The starting design was an antibody Fv modelled against an archaeal HTH arsR-type domain-containing protein.

Target sequence: MEELNLLERHLKILKLLEREGSMGIMRISQITEIPPHRVRYSLRVLETEGMITATPEGAKIIGNLNEFYKNLKEKIEETSVRLEEIKKLLDSSK

Starting design: VH: EVQLVQSGAEVKKPGASVKVSCKASGYTDNDYWIYWVRQAPGQGLEWIGEIFFLLGNTNFNEKFKSRATLTVDTSTSTAYLELSSLRSEDTAVYYCARDSGENYWGQGTLVTVSS VL: DIQMTQSPSSLSASVGDRVTITCKASQNIYDNLAWFQQKPGKAPKGLIYSATSLQSGVPSRFSGSGSGTDFTLTISSLQPEDFATYYCQQGYGISRTFGQGTKVEIK

Predicted starting complex, target first:
């Protein structure tokens, strides 16, 4: 659950920056309704992953969004398949 | 209430490695950064690096990047700093700190490097 | 790296004095500034986060102001327990950096 909450938060931030361009922490926080310190945490994580960089004008996307979205979608699909397998195991042991 | 409790003092010879632990106790979520700072005797604060507790992403001060390793164990709420190839100038108090909006600091771990 | 410059490096003051410490960033860091207090032999203690927000349990005589590049810590009426070294820290850049510290001594 924590990892899914974080992925959702990062996706919201990346989608916003993709649409609007460079943006400061307070503006991101206002639009997304994410607390400013959580925005800062996510921007630092995304920066370590090479997706964004901090500039005097705010956070700016520098990474390959298409590749990021593709990898995220694959992870979501893999998780969904594993969840179905666990459900089947639960039912079979009944 | 969040508290950070570090491992005890260490005495090492030059060339050895040291591993300092930092256990977060009380209430936890893993959506935060732990950073490490050292303070040589009579000196200011020097940032070593940080680790994102949930995912393990790290950032380092370039000075330490080749010798420092940061890890976390989320099952025990513990962060670790390992510093290798120790020199006498690495003698310092090593602190962990939690940035969760408010900043909380461990009590410090004295590492003494002497021959 | 973003450099943080504190002023003054030391000061002498009396109980009851208003004390002001400044911190200047080499570039815009918005409000990503924290202030810490450290007494000899002790770990640093958080005072202010996000430039102006008072940390829980910190007396209201401490206040922070500023944004962008210029920041101020104010102690409105210095108390005996406030004689310590004070550090600012920026957390906007990928590397966290500290000011060199300001020692507040008894006059």
């Amino acid at each position: 659950m924590e990892e899914l909450n974080l992925l959702e938060r990062h996706l919201k931030i990346l989608k916003l920056l993709e649409r609007e361009g460079s943006m400061g922490i307070m503006r991101i926080s206002q639009i997304t309704e994410i607390p400013p310190h959580r925005v800062r945490y996510s921007l630092r994580v995304l920066e370590t992953e090479g997706m964004i960089t901090a500039t005097p004008e705010g956070a700016k996307i520098i990474g390959n969004l298409n590749e990021f979205y593709k990898n995220l979608k694959e992870k979501i699909e893999e998780t969904s398949v594993r969840l179905e397998e666990i459900k089947k195991l639960l039912d079979s042991s009944k | 209430e969040v508290q950070l409790v570090q491992s005890g003092a260490e005495v090492k010879k030059p060339g050895a490695s040291v591993k300092v632990s930092c256990k977060a106790s009380g209430y936890t979520d893993n959506d935060y950064w732990i950073y490490w700072v050292r303070q040589a005797p009579g000196q200011g604060l020097e940032w070593i690096g940080e680790i994102f507790f949930l995912l393990g992403n790290t950032n380092f001060n370039e000075k330490f990047k080749s010798r420092a390793t940061l890890t976390v164990d989320t099952s025990t709420s513990t962060a670790y700093l390992e510093l290798s190839s120790l020199r006498s100038e690495d003698t310092a108090v090593y602190y962990c700190a939690r940035d969760s909006g408010e900043n909380y600091w461990g009590q410090g771990t004295l590492v003494t490097v002497s021959s | 790296d973003i450099q943080m410059t504190q002023s003054p490096s030391s000061l002498s003051a009396s109980v009851g004095d208003r004390v002001t410490i400044t911190c200047k960033a080499s570039q815009n860091i918005y409000d990503n500034l924290a202030w810490f207090q450290q007494k000899p032999g002790k770990a640093p203690k958080g005072l202010i986060y996000s430039a102006t927000s008072l940390q829980s349990g910190v007396p209201s005589r401490f206040s922070g102001s500023g944004s962008g590049t210029d920041f101020t810590l104010t102690i409105s009426s210095l108390q005996p327990e406030d004689f310590a070294t004070y550090y600012c820290q920026q957390g906007y850049g990928i590397s966290r950096t500290f000011g060199q510290g300001t020692k507040v001594e008894i006059k």

All structures and binding effects described here were inferred by computation, not observed. The prefixes H: and L: mark the antibody's heavy and light chains, each numbered sequentially; unprefixed residues belong to the target.

The heavy chain lay against the target's helices. H:Asp31 formed salt bridges with Arg9 and Arg38, H:Asp99 with Arg40, and H:Glu50 with Arg44, while H:Trp33 rested on Tyr41, Arg44 and Val45. The light chain reached the strand and loop from Ala54 to Gly58. This design was the first baseline, the running best from which each variant was made and against which it was judged.

## Variant 1

Mutating H:Gly101 to Glu increased predicted affinity, making this the baseline. The glycine's backbone hydrogen bond to Tyr41 gave way to hydrogen bonding and packing with His37, and H:Asp99 settled against Tyr41. The added side chain may have helped by reaching surface that glycine could not.

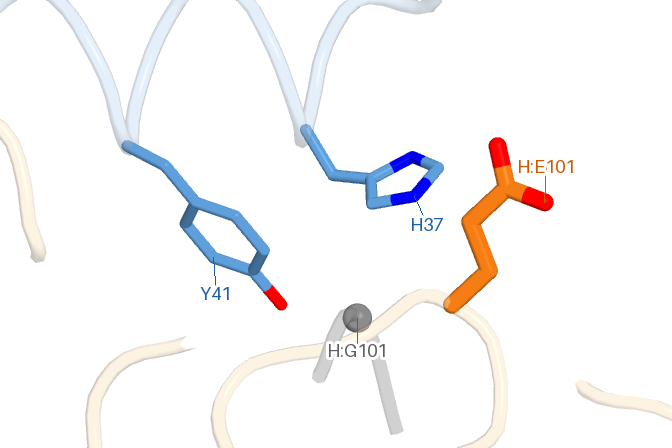
H:Gly101 to Glu, with the old residue gray, the new one orange, and target residues His37 and Tyr41 blue. These views use one predicted model apiece and draw its polar contacts as dashes; only those that persist from model to model count as bonds in the text.

## Variant 2

Together, H:Asp31 to Glu, L:Tyr30 to Phe and L:Gly93 to Tyr increased predicted affinity, and all were carried forward. H:Glu31 kept the salt bridges and reached Leu6. L:Phe30 extended its packing from Gly24 to Pro56 and Gly58, and L:Tyr93 lay against Ala54 and Thr55. Broader coverage plausibly helped, but no single mutation could be credited.

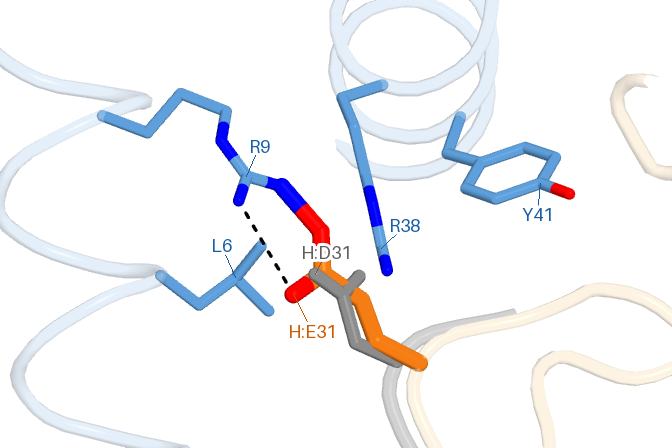
H:Asp31 to Glu beside Leu6, Arg9, Arg38 and Tyr41.

## Variant 3

Changing H:Asp99 to Tyr sharply decreased predicted affinity. The salt bridge to Arg40 and backbone hydrogen bond to Tyr41 disappeared, and the new ring only grazed Tyr41. This site seemed to need a compact negative charge.

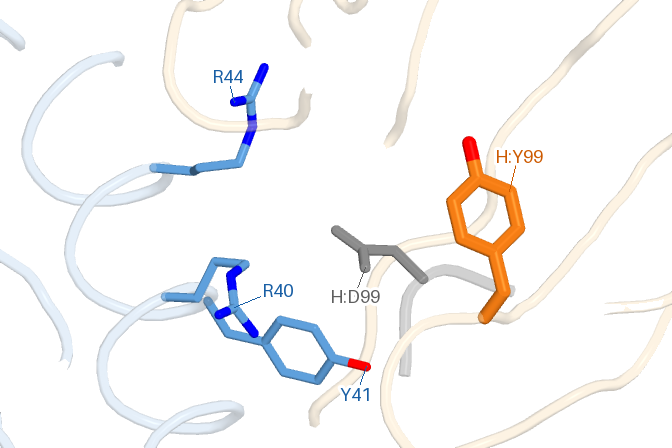
H:Asp99 to Tyr near Arg40, Tyr41 and Arg44.

## Variant 4

With L:Tyr92 mutated to Trp, predicted affinity increased, giving a new baseline. Tryptophan kept the hydrogen bond to Thr55's backbone, lost the one to Gly58, and added packing against Ile25, Leu43 and Ala59. Its larger ring probably filled this hydrophobic patch more completely.

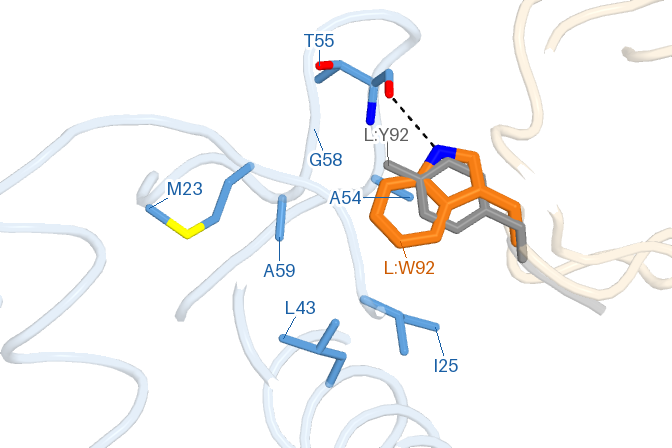
L:Tyr92 to Trp among Ile25, Leu43, Ala54, Thr55 and Ala59.

## Variant 5

Combining H:Thr28 to Ser, L:Asp31 to Tyr and L:Gly91 to Arg greatly decreased predicted affinity. The complex could not be modelled reliably, so the new contacts were unknown. Previously, L:Asp31 had touched Met26 and the backbone of L:Gly91 had bonded to Arg44. A bulky positive residue beside Arg44 was one possible cause.

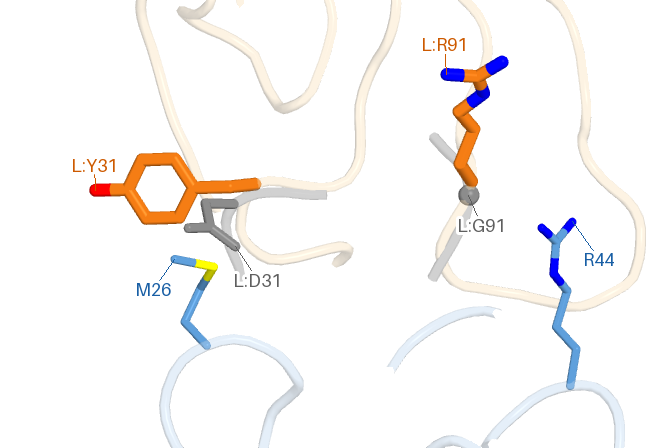
L:Gly91 to Arg and L:Asp31 to Tyr, with Met26 and Arg44.

## Variant 6

The mutation L:Tyr93 to Phe brought a large decrease in predicted affinity. Without its hydroxyl, the ring sat differently, reaching Leu43, Glu47 and Ile52, among others. Its backbone hydrogen bond to Arg44 vanished, and L:Trp92 lost Leu43. The more hydrophobic ring may have gained its contacts at its neighbour's expense.

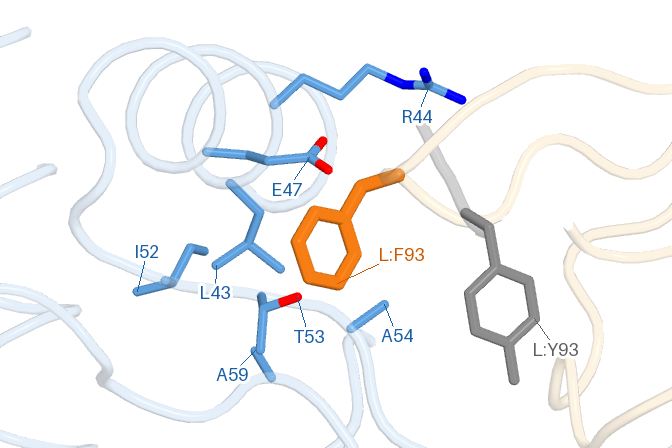
L:Tyr93 to Phe near Leu43, Arg44, Glu47 and Ala54, with the old binder overlaid on the new pose.

## Variant 7

L:Tyr93 to Arg, L:Ile94 to Leu and L:Arg96 to Glu jointly decreased predicted affinity. L:Glu96 replaced a close approach of positive charges with a salt bridge to Arg44, but L:Arg93 and L:Leu94 lacked their predecessors' backbone hydrogen bonds to that arginine. Those losses, along with that of the tyrosine ring, may have outweighed the better charge pairing.

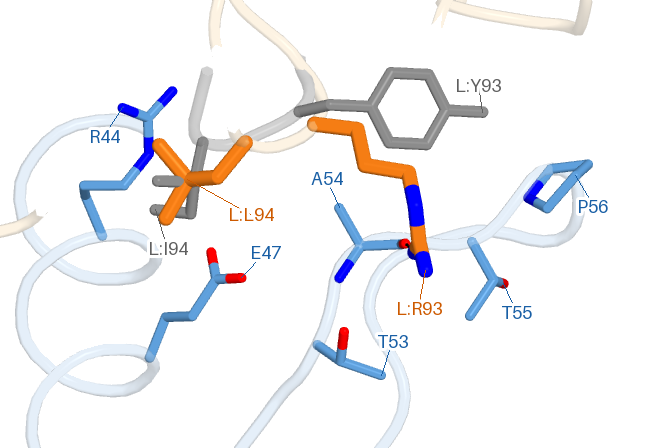
L:Tyr93 to Arg and L:Ile94 to Leu beside Arg44, Glu47, Ala54 and Thr55.

## Variant 8

Shortening L:Ile94 to Val left predicted affinity essentially unchanged, and the baseline kept isoleucine. Valine preserved the backbone hydrogen bond to Arg44 and the contact with Glu47. It no longer packed against Arg44, suggesting that this packing mattered little.

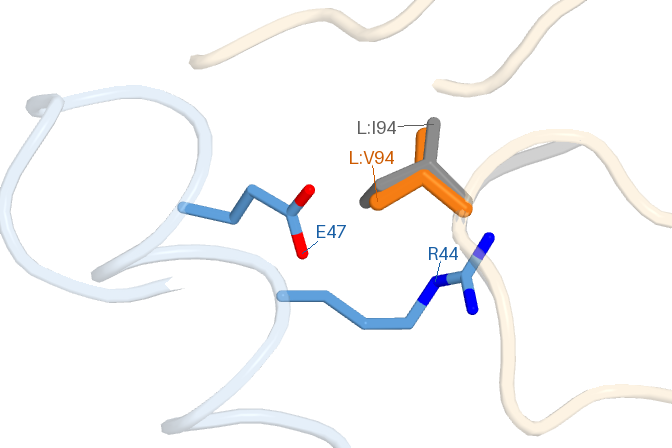
L:Ile94 to Val with Arg44 and Glu47.

## Variant 9

After H:Ser100 to Gln, L:Gln27 to Arg and L:Asn28 to Met, predicted affinity decreased steeply. H:Gln100 made its backbone hydrogen bond to Tyr41 instead of Arg40, while H:Tyr32 lost its packing and H:Trp33 its hydrogen bond with Tyr41. Both light-chain residues still touched Pro56, but methionine lacked asparagine's bond to its backbone. Either chain's disturbance could have been responsible.

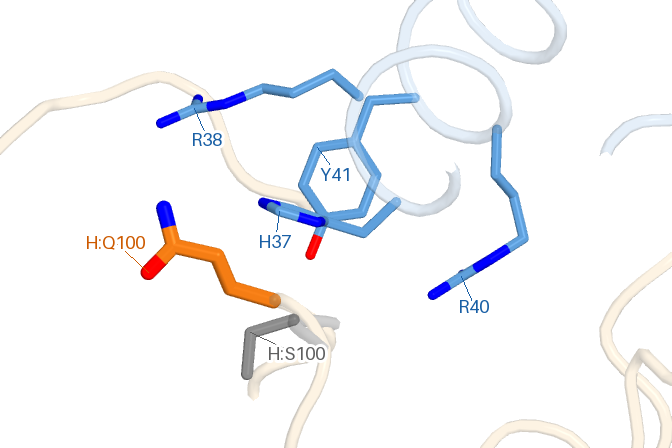
H:Ser100 to Gln among His37, Arg38, Arg40 and Tyr41.

## Variant 10

Mutating L:Trp92 to His greatly decreased predicted affinity, and no trustworthy model of the complex emerged. The smaller, more polar ring presumably could not cover Ile25, Leu43 and Ala59, consistent with tryptophan's earlier advantage over tyrosine.

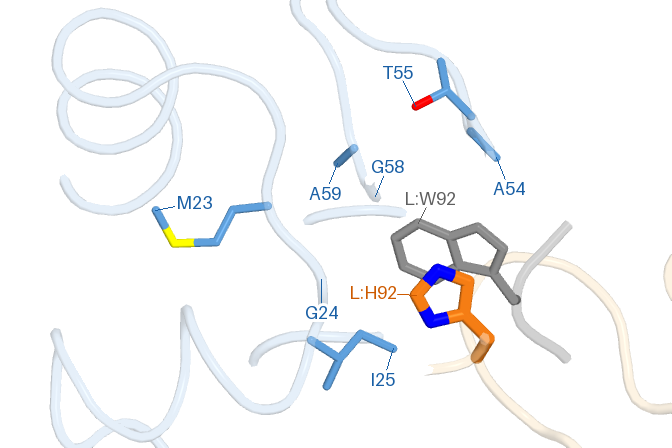
L:Trp92 to His near Ile25, Ala54, Thr55 and Ala59.

## Variant 11

Reverting H:Glu31 to Asp and H:Glu101 to Gly, together with L:Ile94 to Ala, increased predicted affinity and set a new baseline. H:Asp31 held the salt bridges but released Leu6, which H:Leu54 regained, and H:Asn30 recovered a hydrogen bond to Glu2. H:Gly101 and L:Ala94 hardly met the target. The restored contacts may explain the gain, though the grouped mutations left each one's contribution uncertain.

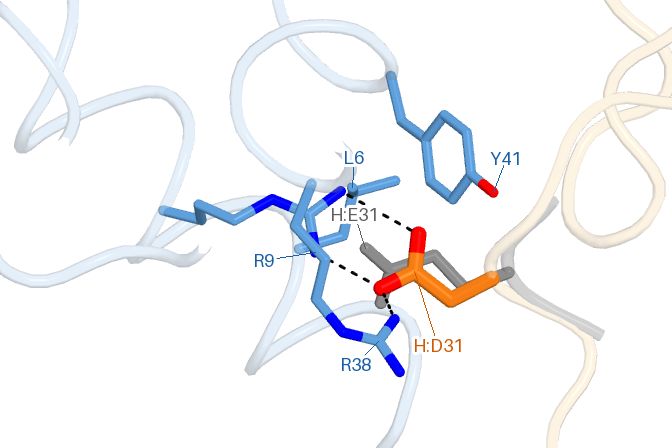
H:Glu31 to Asp beside Leu6, Arg9, Arg38 and Tyr41.

## Variant 12

Trimming L:Ala94 to Gly produced a large decrease in predicted affinity. The contacts did not readily explain it: alanine had only brushed Arg44 and Glu47, and glycine gained a backbone hydrogen bond to Glu47. Glycine's flexibility may have loosened the loop carrying L:Trp92 and L:Tyr93.

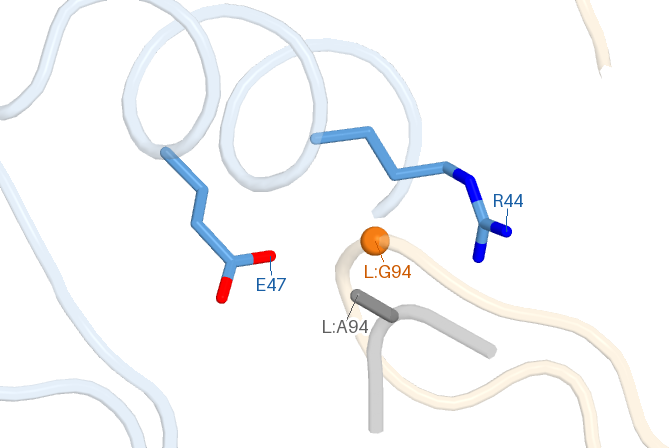
L:Ala94 to Gly with Arg44 and Glu47.

## Variant 13

With H:Asp31 to Glu, H:Tyr32 to Phe and L:Asn32 to Asp, predicted affinity decreased. L:Asp32 gained a salt bridge to Arg40, and H:Glu31 touched Tyr41. However, H:Phe32 left Tyr41, H:Asn30 lost a hydrogen bond to Glu2, and H:Phe52 and H:Leu54 came away from Leu6. The new charge pair apparently did not compensate.

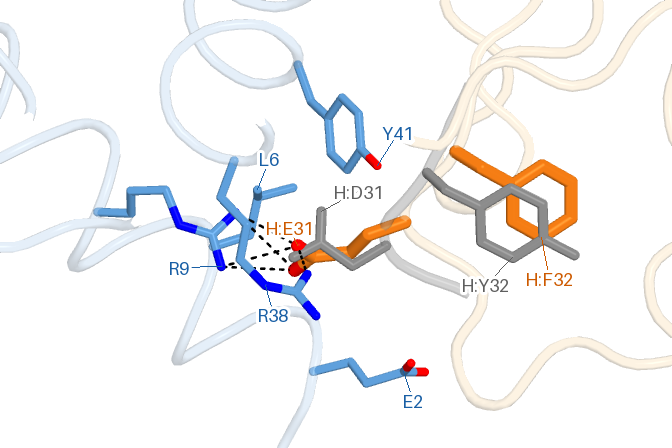
H:Asp31 to Glu and H:Tyr32 to Phe near Glu2, Leu6, Arg9, Arg38 and Tyr41.

## Variant 14

Made alone, H:Asp31 to Glu sharply decreased predicted affinity. The salt bridges survived, but the backbone hydrogen bond moved from Arg38 to His37, H:Asn30 lost its bonds to Glu2, and H:Tyr32 left Tyr41. The extra methylene probably displaced the loop. Variant 2 may therefore have improved despite this mutation, although its surroundings differed.

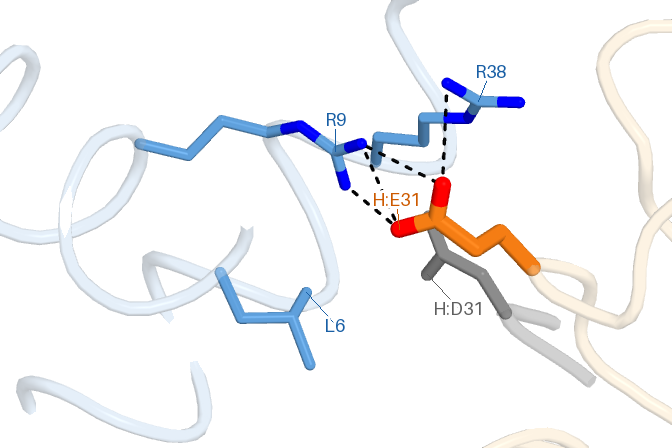
H:Asp31 to Glu near Leu6, Arg9 and Arg38, with the old binder overlaid on the new pose.

## Variant 15

Changing H:Trp33 to Leu decreased predicted affinity. Tryptophan had spanned Tyr41, Arg44 and Val45 and donated a hydrogen bond to Tyr41's backbone. Leucine, smaller and without a side-chain donor, scarcely reached this helix. New packing by H:Phe52 and H:Leu55 seemed insufficient to replace the ring.

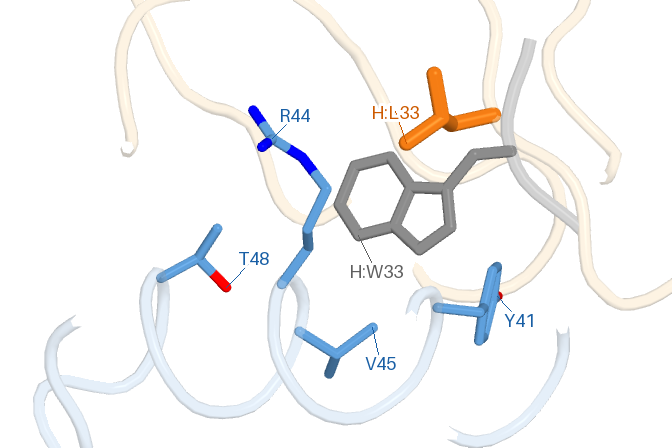
H:Trp33 to Leu beside Tyr41, Arg44, Val45 and Thr48.

## Variant 16

H:Ser100 to Asp made no appreciable difference to predicted affinity and was not kept. Both residues only skimmed His37 and Tyr41. Aspartate approached Arg40 without forming a salt bridge, which may be why its charge added little.

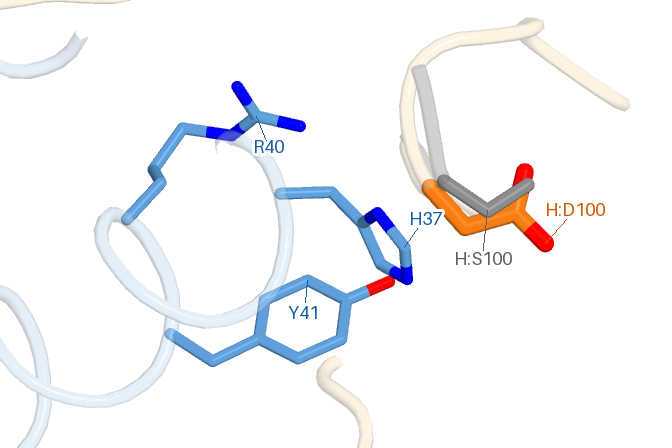
H:Ser100 to Asp near His37, Arg40 and Tyr41.

## The final design and its lessons

Variant 11 was the best overall: VH: EVQLVQSGAEVKKPGASVKVSCKASGYTDNDYWIYWVRQAPGQGLEWIGEIFFLLGNTNFNEKFKSRATLTVDTSTSTAYLELSSLRSEDTAVYYCARDSGENYWGQGTLVTVSS VL: DIQMTQSPSSLSASVGDRVTITCKASQNIFDNLAWFQQKPGKAPKGLIYSATSLQSGVPSRFSGSGSGTDFTLTISSLQPEDFATYYCQQGWYASRTFGQGTKVEIK

Its predicted affinity was far above that of the start, and its interface was modelled with confidence. The heavy chain had returned to its original sequence, leaving L:Tyr30 to Phe, L:Tyr92 to Trp, L:Gly93 to Tyr and L:Ile94 to Ala.

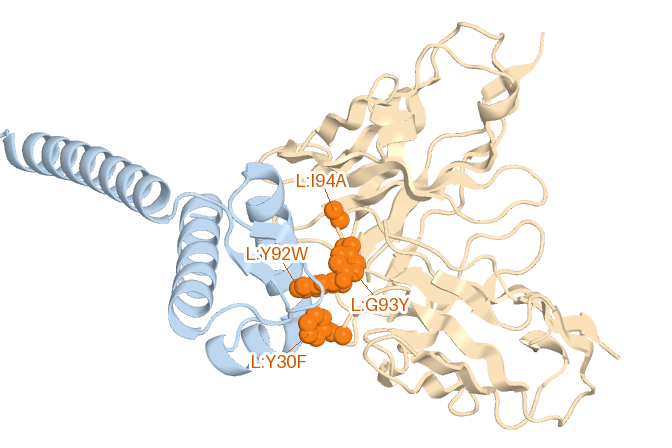
The final complex, with the target pale blue, the binder pale orange, and side chains that differ from the start as orange spheres.

Against the target's helices, the predictions favored short acids facing arginines: H:Asp31 at Arg9 and Arg38, and H:Asp99 at Arg40. They also favored the broad ring of H:Trp33 across Tyr41, Arg44 and Val45. H:Glu50 paired with Arg44, and H:Phe52, H:Leu54 and H:Leu55 covered Leu6, though these positions were never varied.

Around the strand and loop, the predictions favored aromatics: L:Trp92 on the hydrophobic patch, L:Tyr93 with its hydroxyl intact and, less certainly, L:Phe30 over Pro56. The small side chain of L:Ala94 sufficed beside them. The changes to avoid were lengthening H:Asp31, exchanging H:Asp99 for a bulky neutral residue, shrinking either tryptophan, and reducing L:Ala94 to glycine. Variants that added salt bridges while losing established hydrogen bonds and packing were also predicted to bind less well.